Target, an HPt domain-containing protein from Candidatus Marinimicrobia: MTEDYLNDPEFIIIRREYLDDLRAKAPENLASAQAGNFEPVRTFGHNLKGNGTSFGFQRISELGADIEKAAIEGAQDILLDRLPKLIEFLGEVTL

Starting binder, an antibody Fv: VH: EVQLVESGGGLVQPGGSLRLSCAASEFSISSVSMSWVRQAPGKGLEWVSVIKIGSIISYADSVKGRFTISRDNSKNTLYLQMNSLRAEDTGVYYCARFNAFYFLYWGQGTLVTVSS VL: DIQMTQSPSSLSASVGDRVTITCQASQDLGKYLNWYQQKPGKAPKLLIFDTKNLQTGVPSRFSASGSGTDFTFTISSLQPEDIATYYCHQDYYSPPTFGQGTRLEIK

A model of the two together, with the target as the first chain:
């Protein structure tokens, strides 16, 4: 697997759409975690874990794994640390 | 380029108050987590406080109840209100922009001296 | 809180020497340990993030390795401009913590 595939112009468009979707969803999931509603956050974390690396973002998959685990365990303090970190990463990554 | 400029340090007596400011440029202060980190003369770095995205706030135990972190998005400025100051609060105070797991951008610091 | 213990606390070396600093964490950090350089009178500067990744613009004589609780920072050939205090740092567990620092001087 080469990094050159990640830089194909057609795939860059798809990768931007992925990031934009997460940029919209991540603040909603932070609000859910603040309210103690962990079920949608678990699903969000699961999807991040599974998809991030495929789009070339290992950090997203790593954060997703932590978010999913914390949501399953009800570890709100971890969610309120990791979700801001995800949002920060999404704001800094550019394609 | 990203710049962070601290101000508001000075000499104050024990029990006094100061408000530190950190003016940010080239990014929106509301879109990131921001921290204060201090360094006593000749000593190491000590994290003081963070305000995260979602306005989630935490403090070091040594400053809880005495210091208040805040931000004004319209001025793109971070604040640290320091009350009931003690001699051990003496040091250089840096504001720092967080990048997930580390502090990538730092200001040059402002000196706070708490002395009789 | 995660304690971060650096060794040595200070050292003196000659230009061209290989310098090694260690950092031991009180809990498993995985790869999430960072290294900062602070020159006298200056703000800290990030050198290495996530154990071994050099920040943009950092000379290749700097490197690091490790995992879990044991981490190593190396300058392969010490230069005069490397006089500084070096800190390890973590923010994987709250609150963020720094090592006590290692002061590096030139003989």
């Amino acid at each position: 697997m080469t990094e050159d595939y990640l830089n194909d112009p057609e795939f860059i468009i798809i990768r931007r759409e992925y990031l934009d979707d997460l940029r919209a969803k991540a603040p909603e999931n932070l609000a859910s975690a603040q309210a103690g509603n962990f079920e949608p956050v678990r699903t969000f974390g699961h999807n991040l874990k599974g998809n991030g690396t495929s789009f070339g973002f290992q950090r997203i998959s790593e954060l997703g794994a932590d978010i999913e685990k914390a949501a399953i365990e009800g570890a709100q303090d971890i969610l309120l640390d990791r979700l801001p970190k995800l949002i920060e990463f999404l704001g800094e990554v550019t394609l | 380029e990203v710049q962070l400029v601290e101000s508001g340090g000075g000499l104050v007596q024990p029990g006094g108050s100061l408000r530190l400011s950190c003016a940010a440029s080239e990014f929106s202060i509301s879109s990131v987590s921001m921290s204060w980190v201090r360094q006593a003369p000749g000593k190491g770095l000590e994290w003081v406080s963070v305000i995260k995205i979602g306005s989630i706030i935490s403090y070091a135990d040594s400053v809880k109840g005495r210091f208040t972190i805040s931000r004004d998005n319209s001025k793109n400025t971070l604040y640290l209100q320091m009350n009931s100051l003690r001699a051990e609060d003496t040091g250089v105070y840096y504001c720092a922009r967080f990048n997930a797991f580390y502090f990538l951008y730092w200001g040059q610091g402002t000196l706070v001296t708490v002395s009789s | 809180d995660i304690q971060m213990t650096q060794s040595p606390s200070s050292l003196s070396a000659s230009v061209g020497d290989r310098v090694t600093i260690t950092c031991q964490a009180s809990q498993d950090l995985g790869k999430y340990l960072n290294w900062y350089q602070q020159k006298p009178g200056k703000a800290p500067k990030l050198l290495i993030f996530d154990t071994k990744n050099l920040q943009t613009g950092v000379p290749s004589r700097f490197s690091a390795s490790g995992s879990g609780t044991d981490f190593t920072f190396t300058i392969s050939s010490l230069q005069p401009e490397d006089i500084a205090t070096y800190y390890c740092h973590q923010d994987y567990y709250s609150p963020p913590t720094f090592g006590q620092g290692t002061r590096l001087e030139i003989k």

The site is a helical surface where acidic residues (Glu62, Asp66, Asp81, Glu88, Glu92) mix with basic ones (Arg59, Arg82, Lys85) and nonpolar ones (Leu30, Leu63, Leu80, Pro84, Ile87). Binder residues are marked HC (heavy chain) or LC (light chain) and numbered sequentially along each chain; unmarked residues belong to the target.

Every structure and binding change here is a computational prediction, unconfirmed by measurement. Each design modifies the current lead, initially the starting binder.

## Design 1: HC K52Q

HC Lys52, in CDR-H2, forms a salt bridge with Asp81 and rests against Pro84. With glutamine here, the binder's predicted hold on the target is much weaker. No reliable bound structure emerges, but losing the positive charge opposite Asp81 is a likely cause.

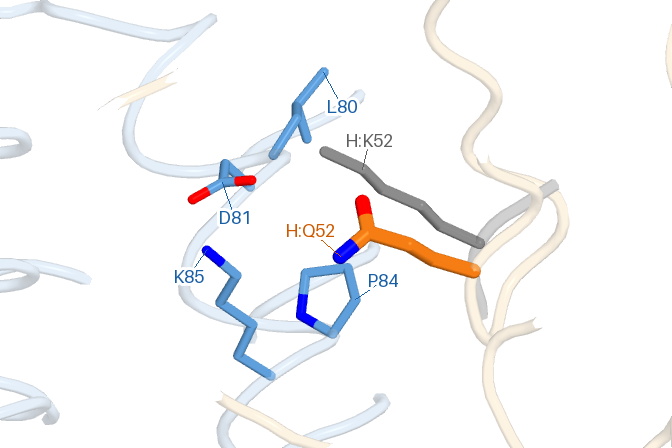
HC K52Q near Asp81 and Pro84, with the old side chain gray, the new one orange and target residues blue. Only one of the repeated predictions is pictured each time, with dashes for its possible hydrogen bonds; the text counts only contacts that most of the models share.

## Design 2: HC K52F + LC Y92W

Alongside the substitution of HC Lys52, this design replaces LC Tyr92 in CDR-L3, which hydrogen-bonds to Asp66 and meets Arg82 through packing and a backbone hydrogen bond. Predicted affinity goes down.

HC Phe52 keeps the Pro84 contact, and LC Trp92 lies against Glu62 and Leu63, but the bonds to Asp81 and Asp66 disappear. Aromatic packing seems a poor trade for these polar interactions.

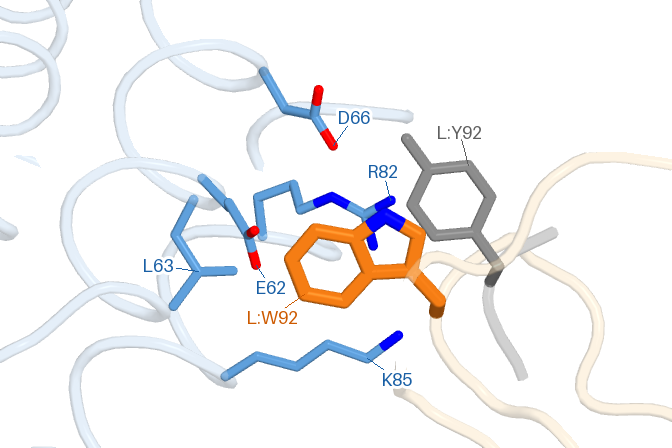
LC Y92W among Glu62, Leu63, Asp66 and Arg82.

## Design 3: HC F98Y + HC A100D

In CDR-H3, HC Phe98 grazes Glu88, and HC Ala100 hydrogen-bonds to it through the backbone. Predicted binding after these substitutions is sharply reduced, and the complex cannot be modelled with confidence. An aspartate beside Glu88 may be repelled, though the tyrosine could also contribute.

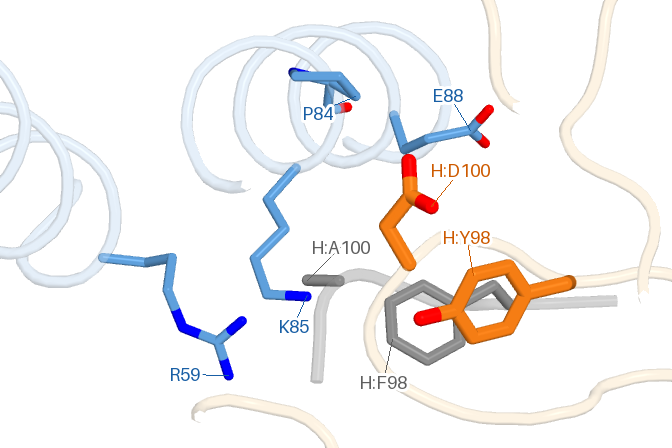
HC F98Y + HC A100D near Lys85 and Glu88.

## Design 4: HC M34I + LC Y32K

HC Met34, in CDR-H1, has no consistent target contact, while LC Tyr32, in CDR-L1, hydrogen-bonds to Glu62. The pair enhances predicted binding, and this design becomes the current lead.

LC Lys32 takes over a salt bridge to Glu62 from LC Lys31, but sits near the like-charged Arg59. HC Ile34 makes no lasting contact either, so any effect is probably indirect. This comparison cannot separate their contributions.

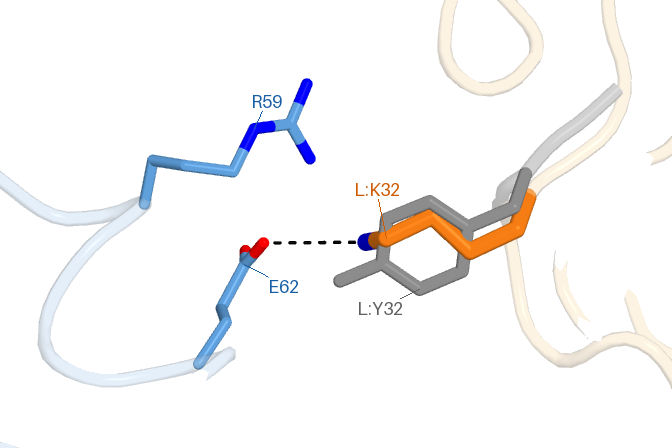
LC Y32K beside Arg59 and Glu62.

## Design 5: HC R97K + HC F98L

HC Arg97, in CDR-H3, forms a salt bridge with Glu92, and HC Phe98 brushes Glu88. Modelled binding is better than that of the current lead, so both substitutions are carried forward.

HC Lys97 pairs with both Glu88 and Glu92, while HC Leu98 only skims Lys85 and Glu88. Lysine may suit this acidic patch, but the leucine could matter just as much by changing how the loop sits.

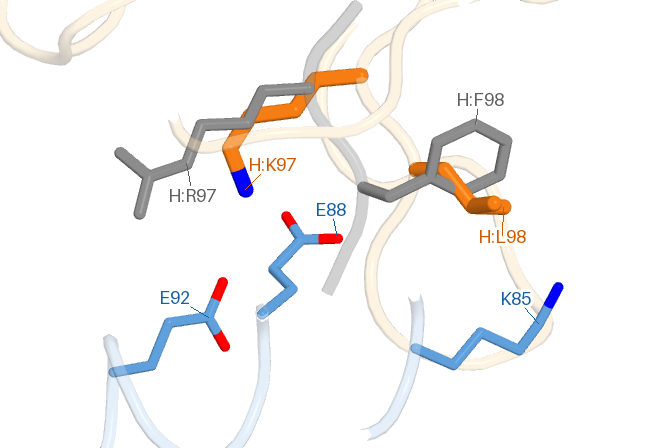
HC R97K + HC F98L near Lys85, Glu88 and Glu92.

## Design 6: HC K52R + LC D91G

HC Lys52 pairs with Asp81. LC Asp91, in CDR-L3, pairs with Lys85, although it also lies near the like-charged Asp81. Swapped into the current lead, these substitutions severely impair predicted binding and leave no dependable pose. Arginine preserves the charge, so its larger shape or the glycine's inability to pair with Lys85 may be responsible.

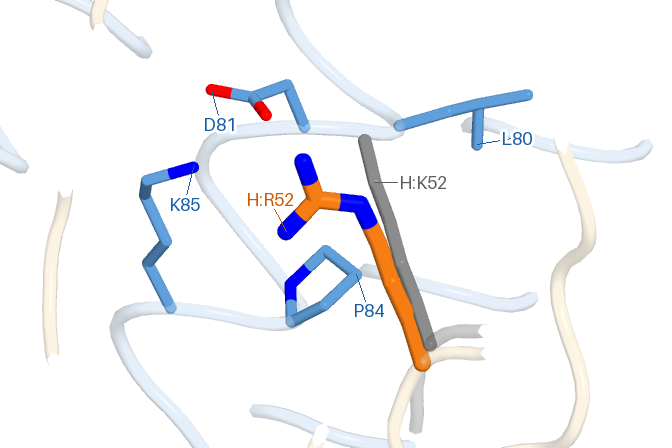
HC K52R, laid onto the current lead's pose, near Asp81 and Pro84.

## Design 7: HC S33F + HC I53R

HC Ser33, in CDR-H1, lightly touches Pro84 and Glu88, while HC Ile53, in CDR-H2, packs against Pro84, Ile87 and Glu88. The variant's computed hold on the target is far weaker, with no trustworthy binding arrangement. Phenylalanine may crowd a small space, and arginine brings charge to a largely nonpolar contact.

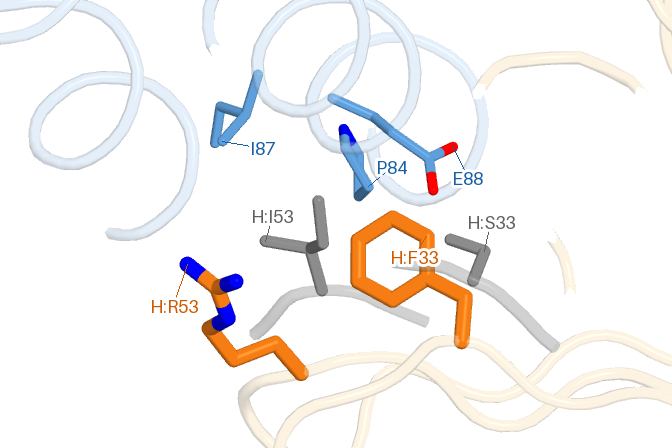
HC S33F + HC I53R near Pro84, Ile87 and Glu88.

## Design 8: HC F101L + LC D91L

HC Phe101, in CDR-H3, lies against Leu63, Arg82 and Lys85, and LC Asp91 pairs with that same lysine. Predicted affinity falls steeply, and the binder's placement is uncertain. Leucines offer neither a broad ring nor a negative charge, so Lys85 probably loses support from both chains.

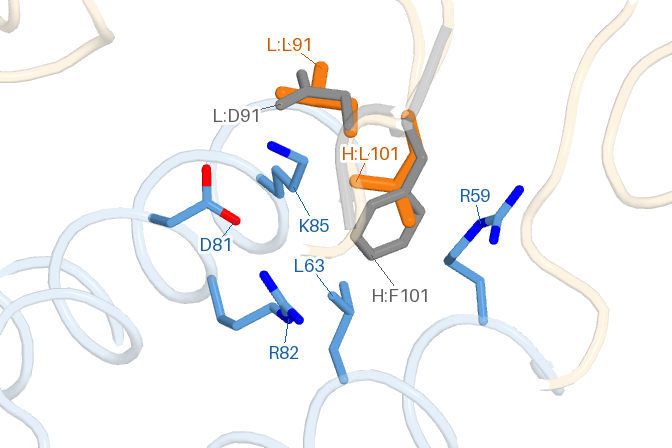
HC F101L + LC D91L, laid onto the current lead's pose, near Leu63, Arg82 and Lys85.

## Design 9: HC V32Y + HC I56F

HC Val32, in CDR-H1, contacts Glu88, while HC Ile56, in CDR-H2, contacts Leu30 and Leu80. Expected binding is reduced after these substitutions.

HC Tyr32 additionally reaches Glu92, but HC Phe56 keeps only Leu80. HC Ser33 gains hydrogen bonds to Glu88, while HC Ile53 loses Pro84 and HC Lys97 loses Glu88. The larger rings may displace their neighbors.

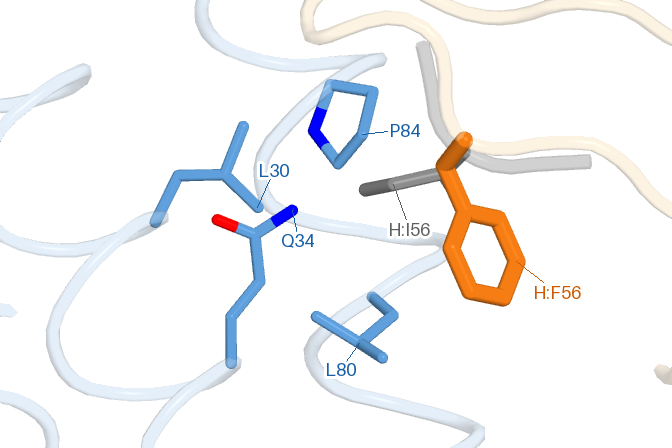
HC I56F near Leu30 and Leu80.

## Design 10: HC S33D + LC Y92I

HC Ser33 sits at the edge of Pro84 and Glu88, and LC Tyr92 packs and hydrogen-bonds with Asp66 and Arg82. The pair greatly diminishes predicted binding, yielding no credible complex. Aspartate could repel Glu88, while isoleucine lacks the hydroxyl that can bond to Asp66.

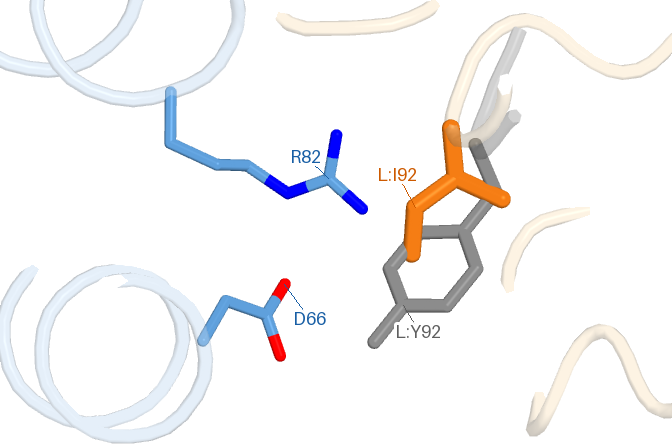
LC Y92I, laid onto the current lead's pose, beside Asp66 and Arg82.

## Design 11: HC V32I + LC D91L

HC Val32 rests against Glu88, and LC Asp91 forms its salt bridge with Lys85. Modelled binding is far worse than that of the current lead.

HC Ile32 hardly reaches Glu88, and LC Leu91 holds Lys85 only through a backbone hydrogen bond. The salt bridge seems worth more than relief from Asp81's repulsion, although the heavy-chain substitution may share the cost.

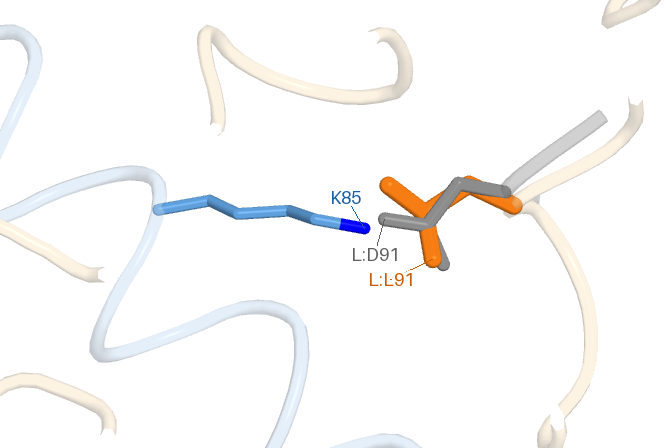
LC D91L beside Lys85.

## Design 12: HC I53M + LC D91T

HC Ile53 covers Pro84, Ile87 and Glu88, while LC Asp91 balances Lys85. Introducing methionine and threonine strongly impairs computed binding, and no convincing pose results. Threonine is polar but cannot form the salt bridge, and flexible methionine may fit less snugly than branched isoleucine.

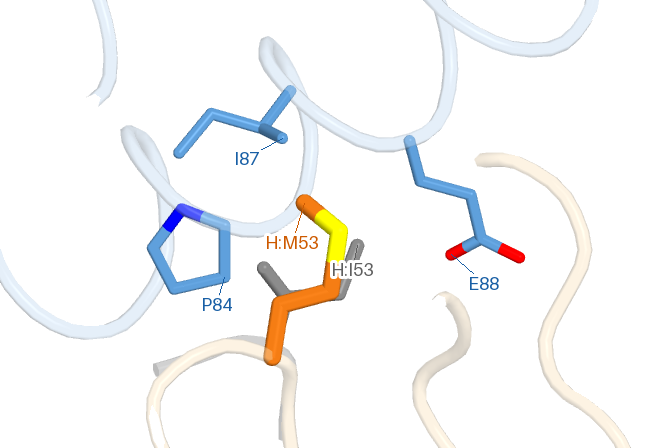
HC I53M, laid onto the current lead's pose, near Pro84, Ile87 and Glu88.

## Design 13: LC D50Q + LC D91Y

LC Asp50, in CDR-L2, pairs with Arg59, as LC Asp91 does with Lys85. The variant's predicted grip is much weaker, and its bound structure is unreliable. Removing both negative charges probably leaves these basic residues without good partners.

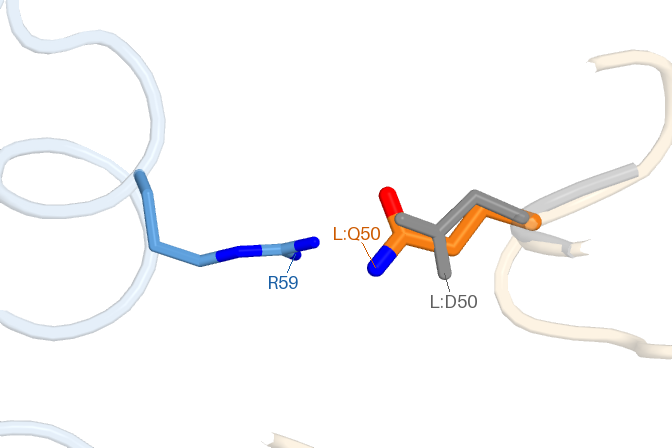
LC D50Q, laid onto the current lead's pose, beside Arg59.

## Design 14: HC F101T + LC S94K

HC Phe101 spans Leu63, Arg82 and Lys85, whereas LC Ser94, in CDR-L3, has no persistent target contact. Predicted affinity drops sharply, with no well-defined complex. Threonine is probably too small to replace the ring, though the added lysine could also be unfavorable near this basic patch.

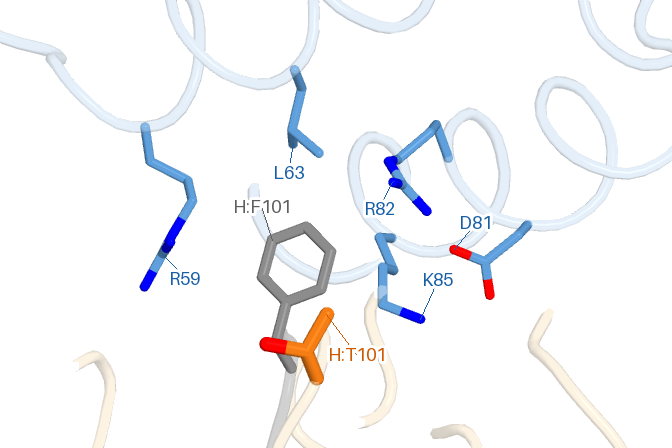
HC F101T, laid onto the current lead's pose, near Leu63, Arg82 and Lys85.

## Design 15: LC K32Y

LC Lys32 pairs with Glu62 while sitting near Arg59, and this substitution restores the starting tyrosine. Predicted binding improves, making this design the current lead.

LC Tyr32 hydrogen-bonds to Glu62, and removing the repulsion from Arg59 likely helps. HC Ser33 and HC Gly54 regain hydrogen bonds to Glu88 and Gln34, respectively, while HC Val32 and HC Lys97 let go of Glu88. In hindsight, the gain in design 4 may have come from HC M34I, although that substitution is never tested alone.

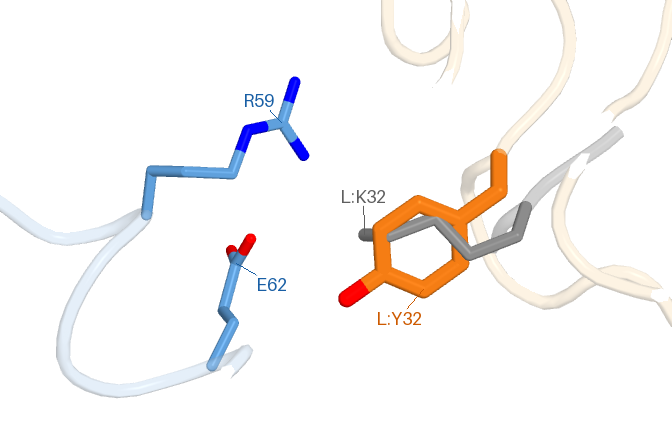
LC K32Y beside Arg59 and Glu62.

## Design 16: HC I56V + LC Y32V

HC Ile56 contacts Leu80, and LC Tyr32 hydrogen-bonds to Glu62. Together, the two valines diminish predicted binding.

HC Val56 still meets Leu80, but LC Val32 makes no stable target contact. The missing bond to Glu62 is the more apparent explanation, though the shorter heavy-chain side chain may also matter.

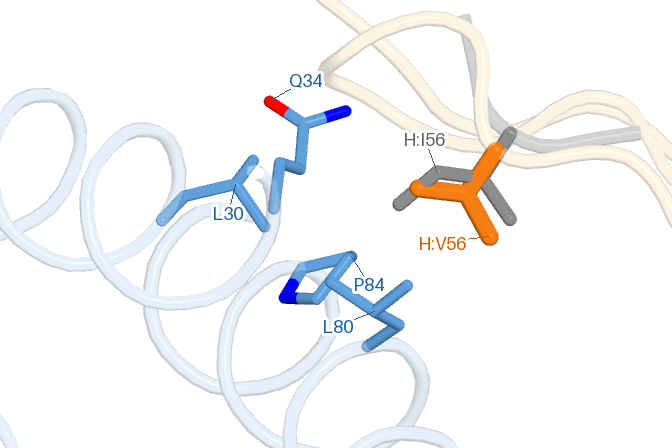
HC I56V near Leu30 and Leu80.

## Design 17: HC G54N

HC Gly54, in CDR-H2, hydrogen-bonds to Gln34 through its backbone. With asparagine, modelled binding is worse than that of the current lead.

HC Asn54 hydrogen-bonds to Gln34 and touches Leu30, and HC Ile56 gains contact with both. However, HC Ala100 loses its bond to Glu88, and HC Asn99 loses contact with Glu92. Making room for a side chain may shift the binder at the expense of CDR-H3.

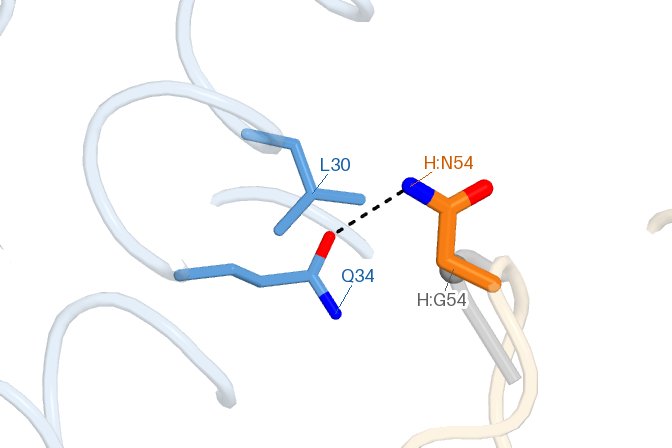
HC G54N beside Leu30 and Gln34.

## What the predictions favor

The best design is design 15, which carries HC M34I + HC R97K + HC F98L and is predicted to bind far better than the starting binder, with a confidently modelled interface.

Final sequence: VH: EVQLVESGGGLVQPGGSLRLSCAASEFSISSVSISWVRQAPGKGLEWVSVIKIGSIISYADSVKGRFTISRDNSKNTLYLQMNSLRAEDTGVYYCAKLNAFYFLYWGQGTLVTVSS VL: DIQMTQSPSSLSASVGDRVTITCQASQDLGKYLNWYQQKPGKAPKLLIFDTKNLQTGVPSRFSASGSGTDFTFTISSLQPEDIATYYCHQDYYSPPTFGQGTRLEIK

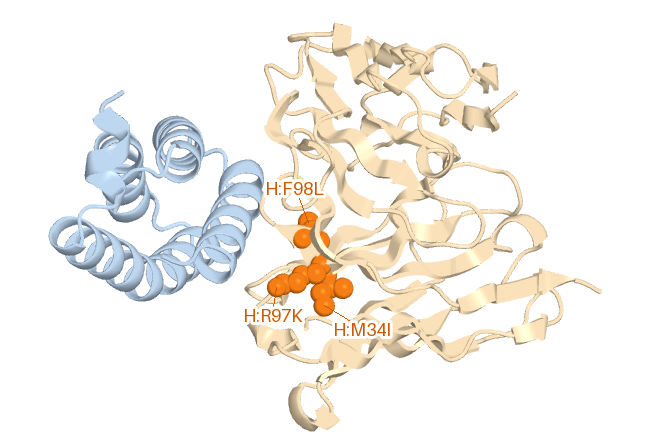
The final complex, with the target pale blue, the binder pale orange and side chains that differ from the start as orange spheres.

The predictions favor matching the target's charges locally: HC Lys52 with Asp81, HC Lys97 with Glu92, LC Lys31 with Glu62, LC Asp50 with Arg59 and LC Asp91 with Lys85. Every design replacing HC Lys52 or LC Asp91 fares worse, though only HC K52Q isolates the effect.

Around these pairs, the models prefer branched nonpolar side chains at HC 53 and HC 56 against Pro84, Ile87 and Leu80, and a phenylalanine at HC 101 across Leu63, Arg82 and Lys85. Tyrosines at LC 32 and LC 92 supply uncharged hydrogen bonds to Glu62 and Asp66. Small residues suit HC 33 and HC 100 beside Glu88, and glycine suits HC 54 beside Gln34.

The predictions disfavor acids beside Glu88, a lysine at LC 32 next to Arg59, added bulk in CDR-H1 and CDR-H2, and trading salt bridges for packing. The retained substitutions are conservative, and lie at or behind the edge of an interface whose main charge pairs stay intact.